Biochemist: What is the target, and where does the binder sit?

Structural biologist: It is a GAF domain-containing protein from Bacillota. The binder, a nanobody, covers a patch of strands, helices and loops that mixes hydrophobic and charged side chains. All structures and outcomes here come from comparing computed models, not from measurement.

Biochemist: The target sequence is: MGLIRIQKTTQKVADAIAAVLDVDVSIVDEKLYRVAATGRNKNKIGERLPENCAFEMVEKNKEPMYIENPGSIKACSNCSVKGKCDVMSTIGYPIIDSDKLIGVIGIIAFDMRQKERIHKNYKSLLIFLGTLGSLISESLSNLKLTCCASKTY

The starting nanobody, numbered sequentially rather than by an antibody scheme, is: QVQLVETGGGLVQAGGSLRLSCAASGRSIDDYTMAWFRQAPGTEREFVALIAIGGFTRYADSVKGRFVISRDNDKNMAYLQMNSLKSEDTAIYYCGARRFFYITGYTLGDKYAYWGQGTQVTVSS

The two are predicted to dock like this:
Amino acid sequence: MGLIRIQKTTQKVADAIAAVLDVDVSIVDEKLYRVAATGRNKNKIGERLPENCAFEMVEKNKEPMYIENPGSIKACSNCSVKGKCDVMSTIGYPIIDSDKLIGVIGIIAFDMRQKERIHKNYKSLLIFLGTLGSLISESLSNLKLTCCASKTY
Amino acid sequence: QVQLVETGGGLVQAGGSLRLSCAASGRSIDDYTMAWFRQAPGTEREFVALIAIGGFTRYADSVKGRFVISRDNDKNMAYLQMNSLKSEDTAIYYCGARRFFYITGYTLGDKYAYWGQGTQVTVSS
């Protein structure tokens, strides 16, 4: 059961982050499909992320990552994006439900103002994203309990 | 430069508990992911647990539910509470630290830049 089942809740979380911090947000499922987005990637909801992207590393490592200046790697050779990657910094935070990764919350900076905002606040952002990730996983767990009879007693 | 010193190892009976401490000096651990690894004789060093900035934790399957990692940034300490110990937990336990902050891009792997000298944990059956 995936994050798409709670897309509206997931989008509200993305919108809240963006409104408070004025950064771009993407939230993807465990298959790296964008379930929610704000800003530049809003028109890419429903699309799979490029292969070998930063959020894929978060998924594989199952831990938060903060990457500054990925765009300075001009080739983006480990990323399958055909154009170029214009991300200036990003935080990826794994969403865990019952010890399983169900998605990633991504905070994305596309300009220097957003980059500086993320840099100045990253410790508080990590606490905040942890709380929001827990709310998302609880929302999905509650849907399982109320919408479909539990498959376990 | 960060120096790490582990303490709290020793001999304990199976089913018992130990608490390992990792004291850091030289720099604050505020910006570091702290982790515990262990190495039994004849094996490679294996991951036990990590705690990132903001409190995110992850555990090896073999220790889930028995071990609890924690940190105290004000004291510059990380801890590993080990409960329900088994003979298979016998190893030298190492504290490691790596920066959370990646500058060069996501395709460079994680590297623990600082390690302690280790503390022996021996679990008798």

Each step mutates the parent sequence, meaning the best nanobody so far. In CDR2, Gly54 grazes target Leu126 and Ile127. Is G54E likely to harm binding?

Structural biologist: Yes, it is predicted to be very harmful. No reliable pose emerges. Glutamate may be too long for a charged group facing this hydrophobic helix surface.

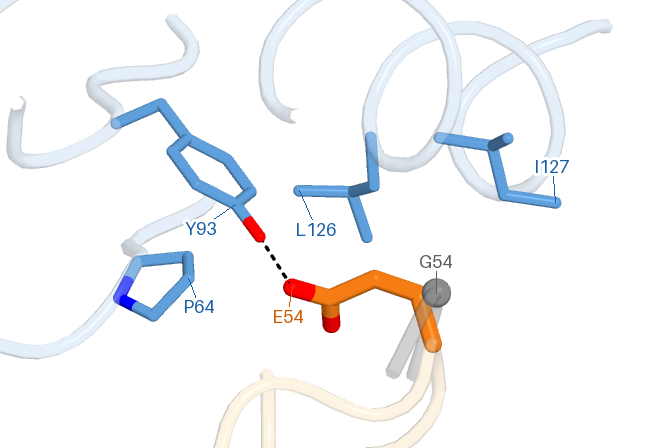
G54E near target Tyr93, Leu126 and Ile127, with the old side chain gray, the new one orange and target residues blue. These views use one predicted model apiece and draw its polar contacts as dashes; the text counts only contacts that most of the models share.

Biochemist: Phe56 in CDR2 lies against target Lys62, Glu63, Pro64, Tyr93 and Pro94, and Phe100 in CDR3 against target Pro64, Met65, Tyr66, Tyr122 and Leu126. How would you characterise F56W/F100V?

Structural biologist: Strongly unfavourable in the prediction, with no convincing pose. Tryptophan could crowd one site or valine underfill the other.

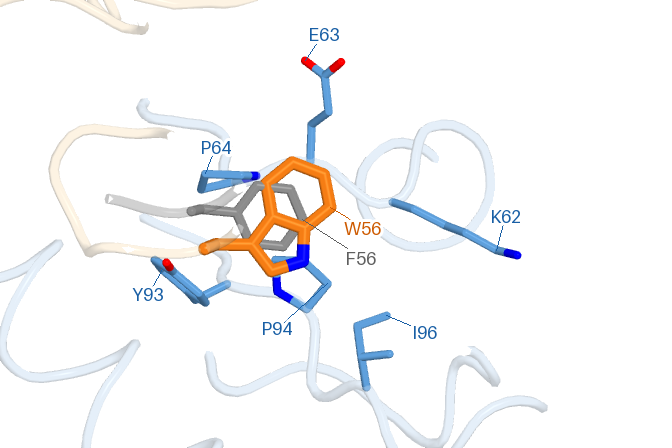
F56W with target Lys62, Pro64, Tyr93 and Pro94.

Biochemist: Gly54 again, plus CDR3 Thr104, which just reaches target Glu68. What is the effect of G54D/T104N?

Structural biologist: Positive, as modelled, so this becomes the parent sequence. Asp54 hydrogen-bonds to target Tyr93 and rests against it and Leu126, while Asn104 hydrogen-bonds to target Asn69. Either could help. Being shorter than glutamate may let aspartate fit.

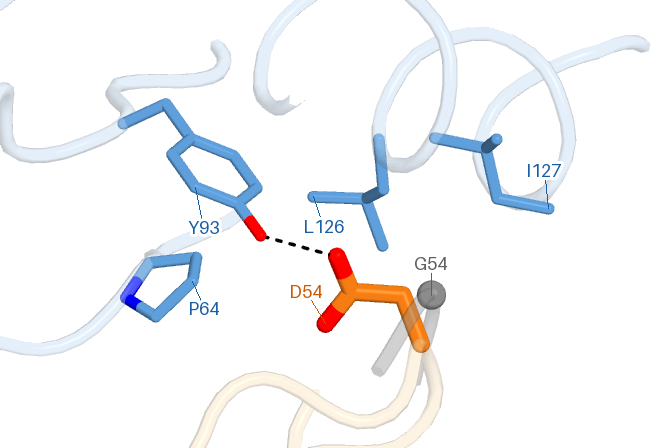
G54D with target Pro64, Tyr93, Leu126 and Ile127.

Biochemist: Ala52 in CDR2 brushes target Pro64, and Asp54 now holds target Tyr93. Will A52V/D54Y bind worse?

Structural biologist: Yes, far worse by prediction. Val52 packs against target Pro64, and Tyr54 trades target Tyr93 for Lys123 and Ile127. Binder Asp31 loses its salt bridge to target Lys123, and binder Asp61 nears the like-charged target Asp99. The added bulk probably shifts the fit.

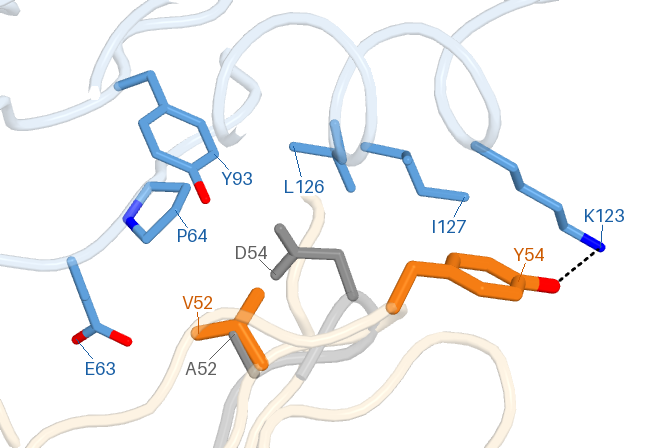
A52V/D54Y with target Pro64, Tyr93, Lys123 and Ile127.

Biochemist: Arg58 in CDR2 hydrogen-bonds to the backbone of target Asn61 and Lys62 and lies along Lys62. Does R58L lose affinity?

Structural biologist: Yes, a large loss is expected, and the model finds no trustworthy pose. Leucine's side chain cannot donate hydrogen bonds, which likely removes an anchor.

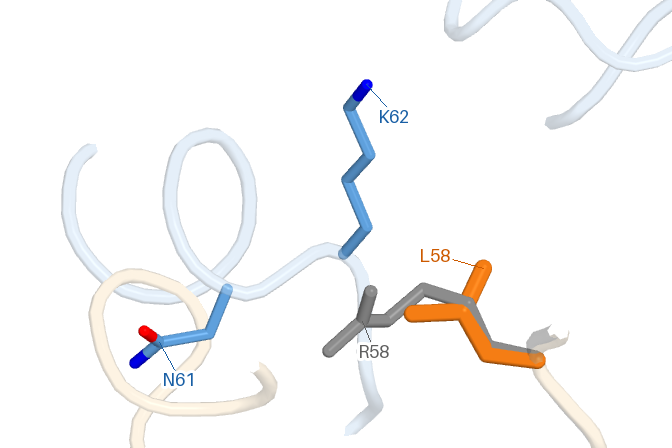
R58L laid onto the earlier design's pose, beside target Asn61 and Lys62.

Biochemist: Leu50 in CDR2 contacts target Glu63, and Tyr106 in CDR3 covers target Met57, Met65 and Ile73. Is L50K/Y106V likely to be harmful?

Structural biologist: Yes, severely so in the model. Lys50 gains a salt bridge to target Glu63, and binder Lys64 one to target Asp99, but Val106 only skims target Ile73. Lost packing could be responsible, as could the cost of burying lysine.

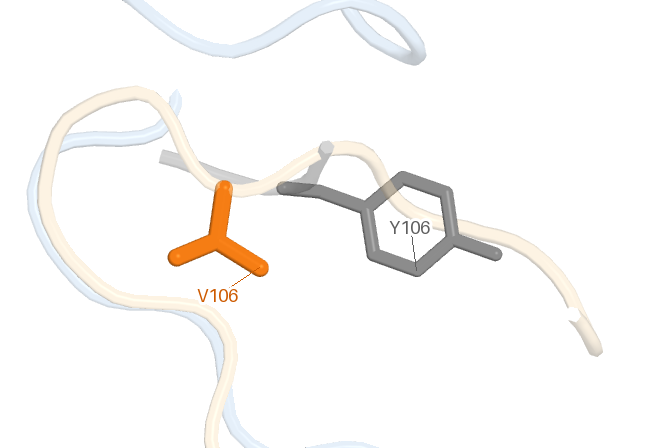
Y106V, with the old binder laid onto the new pose and no target residue close enough to draw.

Biochemist: Phe101 in CDR3 leans on target Tyr66 and Tyr122. How would you characterise F101S?

Structural biologist: Favourable: predicted binding improves, and the mutation is kept. Ser101 still touches target Tyr66 and hydrogen-bonds to Glu68. Binder Arg99 and Lys64 form salt bridges with target Glu68 and Asp99, respectively. A smaller residue may let the loop settle closer.

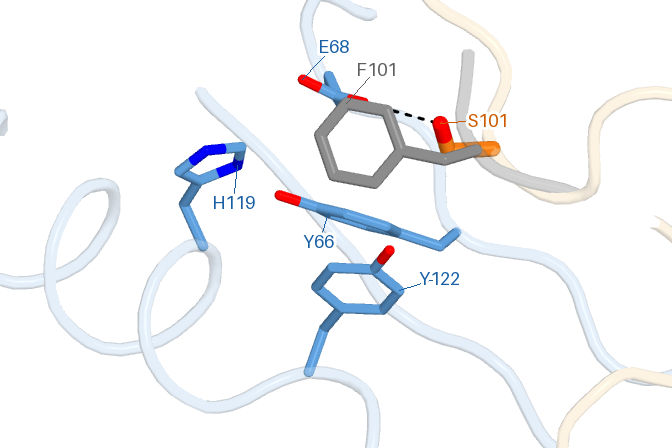
F101S with target Tyr66, Glu68 and Tyr122.

Biochemist: Ser101 has those contacts, and Tyr106 sits on target Met57 and Met65. What does S101A/Y106G do?

Structural biologist: Neutral, by the computation, so the parent sequence stands. Ala101 keeps only target Tyr66, Gly106 hardly meets the target, and binder Arg99 loses its salt bridge. However, binder Leu108 now packs against target Met65 and Ala75, and binder Phe100 against target Tyr122, perhaps compensating. Neither the hydroxyl nor the ring seems indispensable.

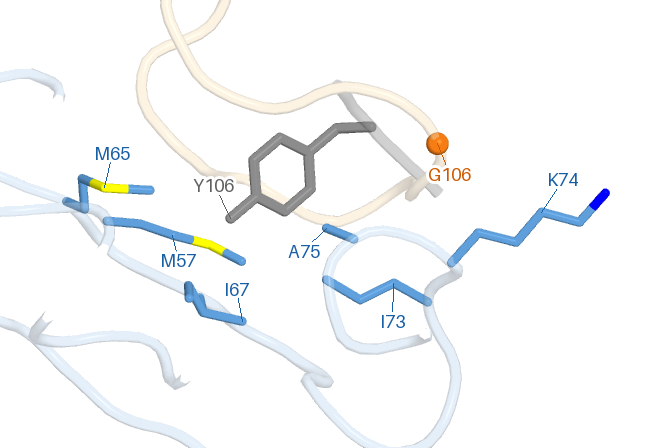
Y106G with target Met57, Met65, Lys74 and Ala75.

Biochemist: In CDR3, Arg99 pairs with target Glu68, and Phe100 covers target Pro64, Tyr66 and Leu126. Will R99E/F100V bind worse?

Structural biologist: Yes, much worse in the prediction. Glu99 has no lasting contact, Val100 scarcely reaches target Tyr66 and Leu126, and binder Tyr102 loses its backbone hydrogen bond to target Tyr66. Valine probably leaves a gap, though repulsion from target Glu68 may contribute.

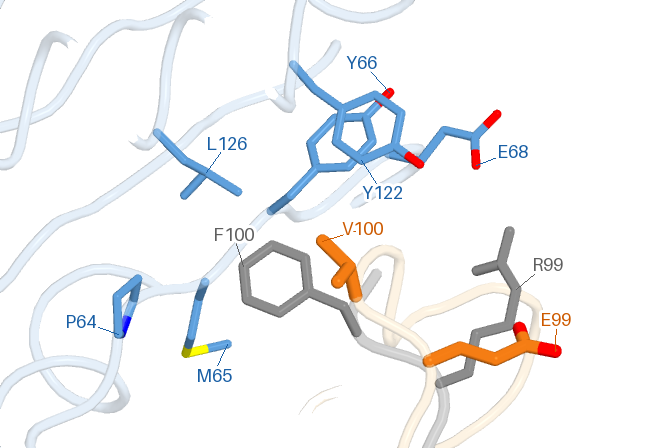
R99E/F100V with target Pro64, Tyr66, Glu68 and Leu126.

Biochemist: Asp31 in CDR1 hydrogen-bonds to target Tyr122 and forms a salt bridge with Lys123, while Phe56 occupies the patch around target Pro64 and Tyr93. Does D31S/F56I lose affinity?

Structural biologist: Yes, the predicted loss is large, and no pose is dependable. A charge and a flat ring disappear together, so either could explain it.

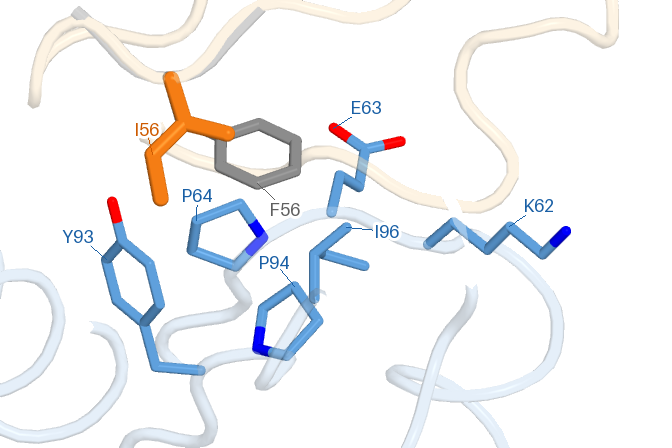
F56I laid onto the earlier design's pose, near target Pro64, Tyr93 and Pro94.

Biochemist: Arg99 pairs with target Glu68, which CDR3 Ile103 also touches. Is R99N/I103K likely to be harmful?

Structural biologist: No, likely beneficial, and both mutations enter the parent sequence. Asn99 makes no steady contact, but Lys103 takes over the salt bridge to target Glu68, and its backbone hydrogen-bonds to target Asn69. Position 103 may be the better place for the positive charge.

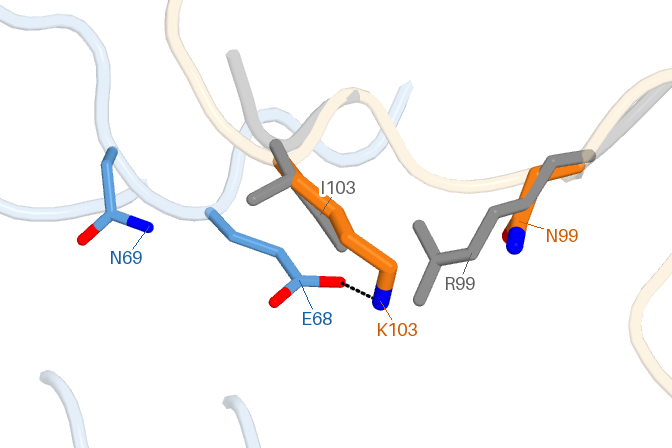
R99N/I103K with target Glu68 and Asn69.

Biochemist: Leu50 rests against target Glu63, and Lys103 engages target Glu68 and Asn69. How would you characterise L50H/K103N?

Structural biologist: Very unfavourable for modelled binding. His50 hydrogen-bonds to target Glu63, and Asn103 to target Glu68 and Asn69, but the salt bridge at 103 is gone. Neutral hydrogen bonds may be a poor substitute, or histidine may fit badly.

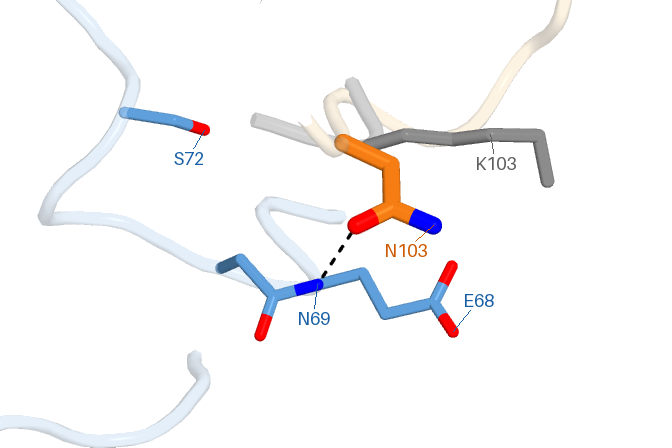
K103N with target Glu68, Asn69 and Ser72.

Biochemist: Ser101 hydrogen-bonds to target Glu68, and CDR3 Gly105 bonds backbone to backbone with target Asn69. A verdict on S101P/G105D?

Structural biologist: Negative, and strongly so in the model, which cannot place the nanobody with confidence. Both mutations restrict the backbone, possibly distorting CDR3, and aspartate adds negative charge to a loop facing target Glu68.

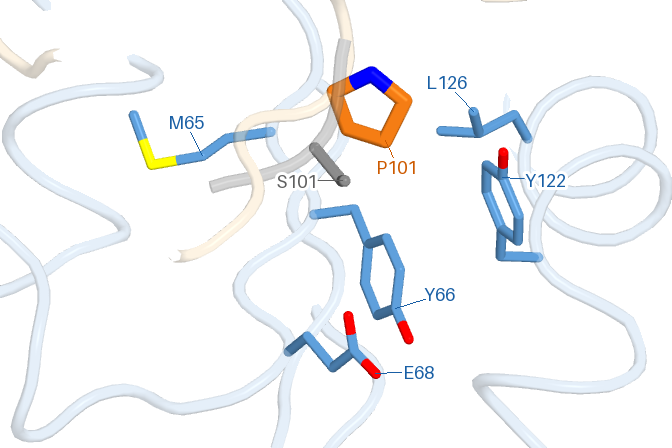
S101P with target Tyr66, Glu68 and Tyr122.

Biochemist: Thr33 in CDR1 lightly touches target Glu63, and Leu50 packs against it. Will T33D/L50K bind worse?

Structural biologist: Yes, far worse is the prediction, with no credible pose. Asp33 could repel target Glu63. This variant also shares Lys50 with an earlier poor one, which casts suspicion on lysine without isolating it.

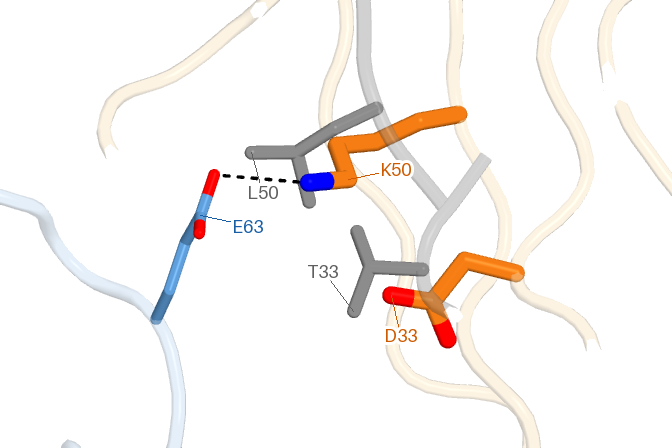
T33D/L50K beside target Glu63.

Biochemist: Back to Ser101, against target Tyr66 and Glu68, and Gly105, bonded to target Asn69. Does S101H/G105F lose affinity?

Structural biologist: Yes, computed affinity falls sharply. His101 preserves serine's contacts, but Phe105 exchanges the backbone bond for packing on target Ile73. Binder Lys103 loses its salt bridge, and binder Tyr106 leaves target Met57. The larger residues probably displace the loop.

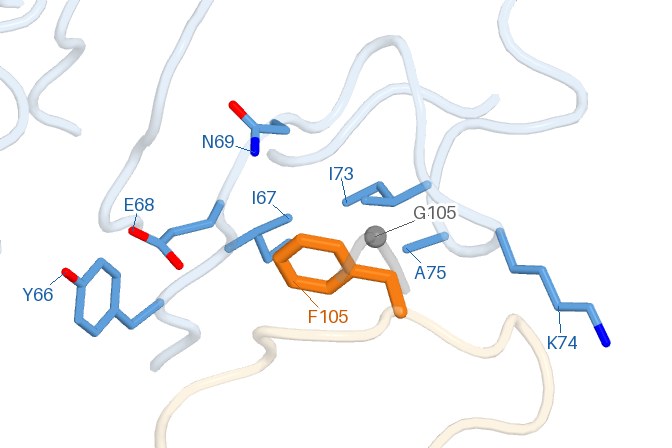
G105F with target Glu68, Asn69 and Ile73.

Biochemist: Phe56 spans target Lys62, Glu63, Pro64, Tyr93 and Pro94. Is F56G likely to be harmful?

Structural biologist: Yes, likely very harmful, and the pose becomes uncertain. As a lone mutation, it suggests that the ring's broad packing is central to the interface.

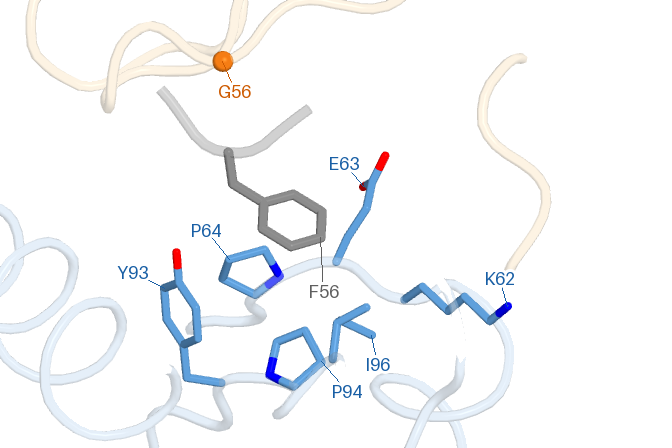
F56G with target Lys62, Pro64, Tyr93 and Pro94.

Biochemist: Arg98 in CDR3 forms a salt bridge with target Glu63. How would you characterise R98K?

Structural biologist: Neutral: predicted binding is essentially unaltered, and the parent sequence keeps arginine. Lys98 makes the same salt bridge, so charge seems to matter more than shape.

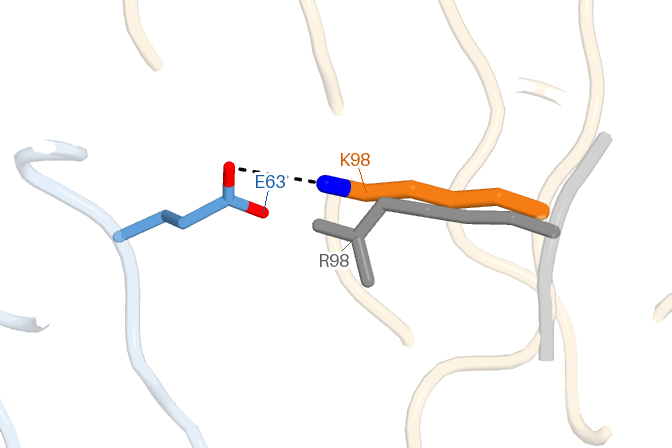
R98K beside target Glu63.

Biochemist: Which design is best overall?

Structural biologist: The one carrying G54D/R99N/F101S/I103K/T104N. Its modelled interface is confident, and it is predicted to bind far better than the start.

Its sequence is: QVQLVETGGGLVQAGGSLRLSCAASGRSIDDYTMAWFRQAPGTEREFVALIAIDGFTRYADSVKGRFVISRDNDKNMAYLQMNSLKSEDTAIYYCGARNFSYKNGYTLGDKYAYWGQGTQVTVSS

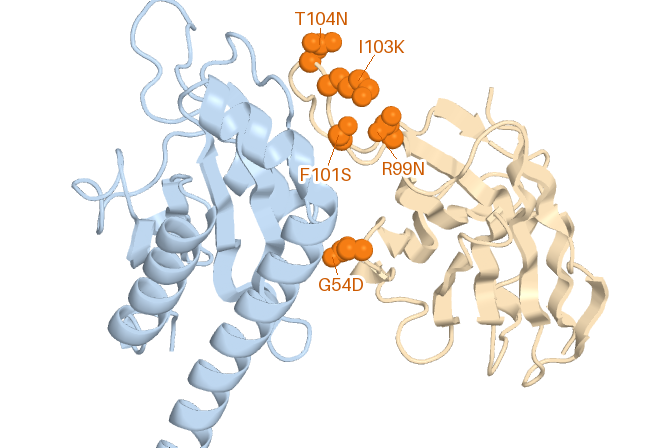
The final complex, with the target pale blue, the binder pale orange and side chains that differ from the start as orange spheres.

Biochemist: So what does this target want from a binder?

Structural biologist: The predictions favour phenylalanine at binder position 56, against target Pro64, Tyr93 and Pro94, and probably at 100, against target Pro64, Tyr66 and Leu126. Around that packing, they favour Arg58 for the target backbone at Asn61, arginine or lysine at 98 for target Glu63, and a small residue at 101. Lys103 facing target Glu68, Asp54 facing target Tyr93 and Asp31 facing target Lys123 also look useful, though none of their contributions is isolated.

They also favour keeping the backbone hydrogen bonds from binder Tyr102, Lys103 and Gly105 to target Tyr66, Glu68 and Asn69. On this evidence, avoid long or bulky residues at 54 and removing the side chain at 56 or the donors at 58. With less certainty, since these mutations come in pairs, avoid replacing Leu50 or Gly105, shrinking Phe100, and adding acidic residues near the target's glutamates.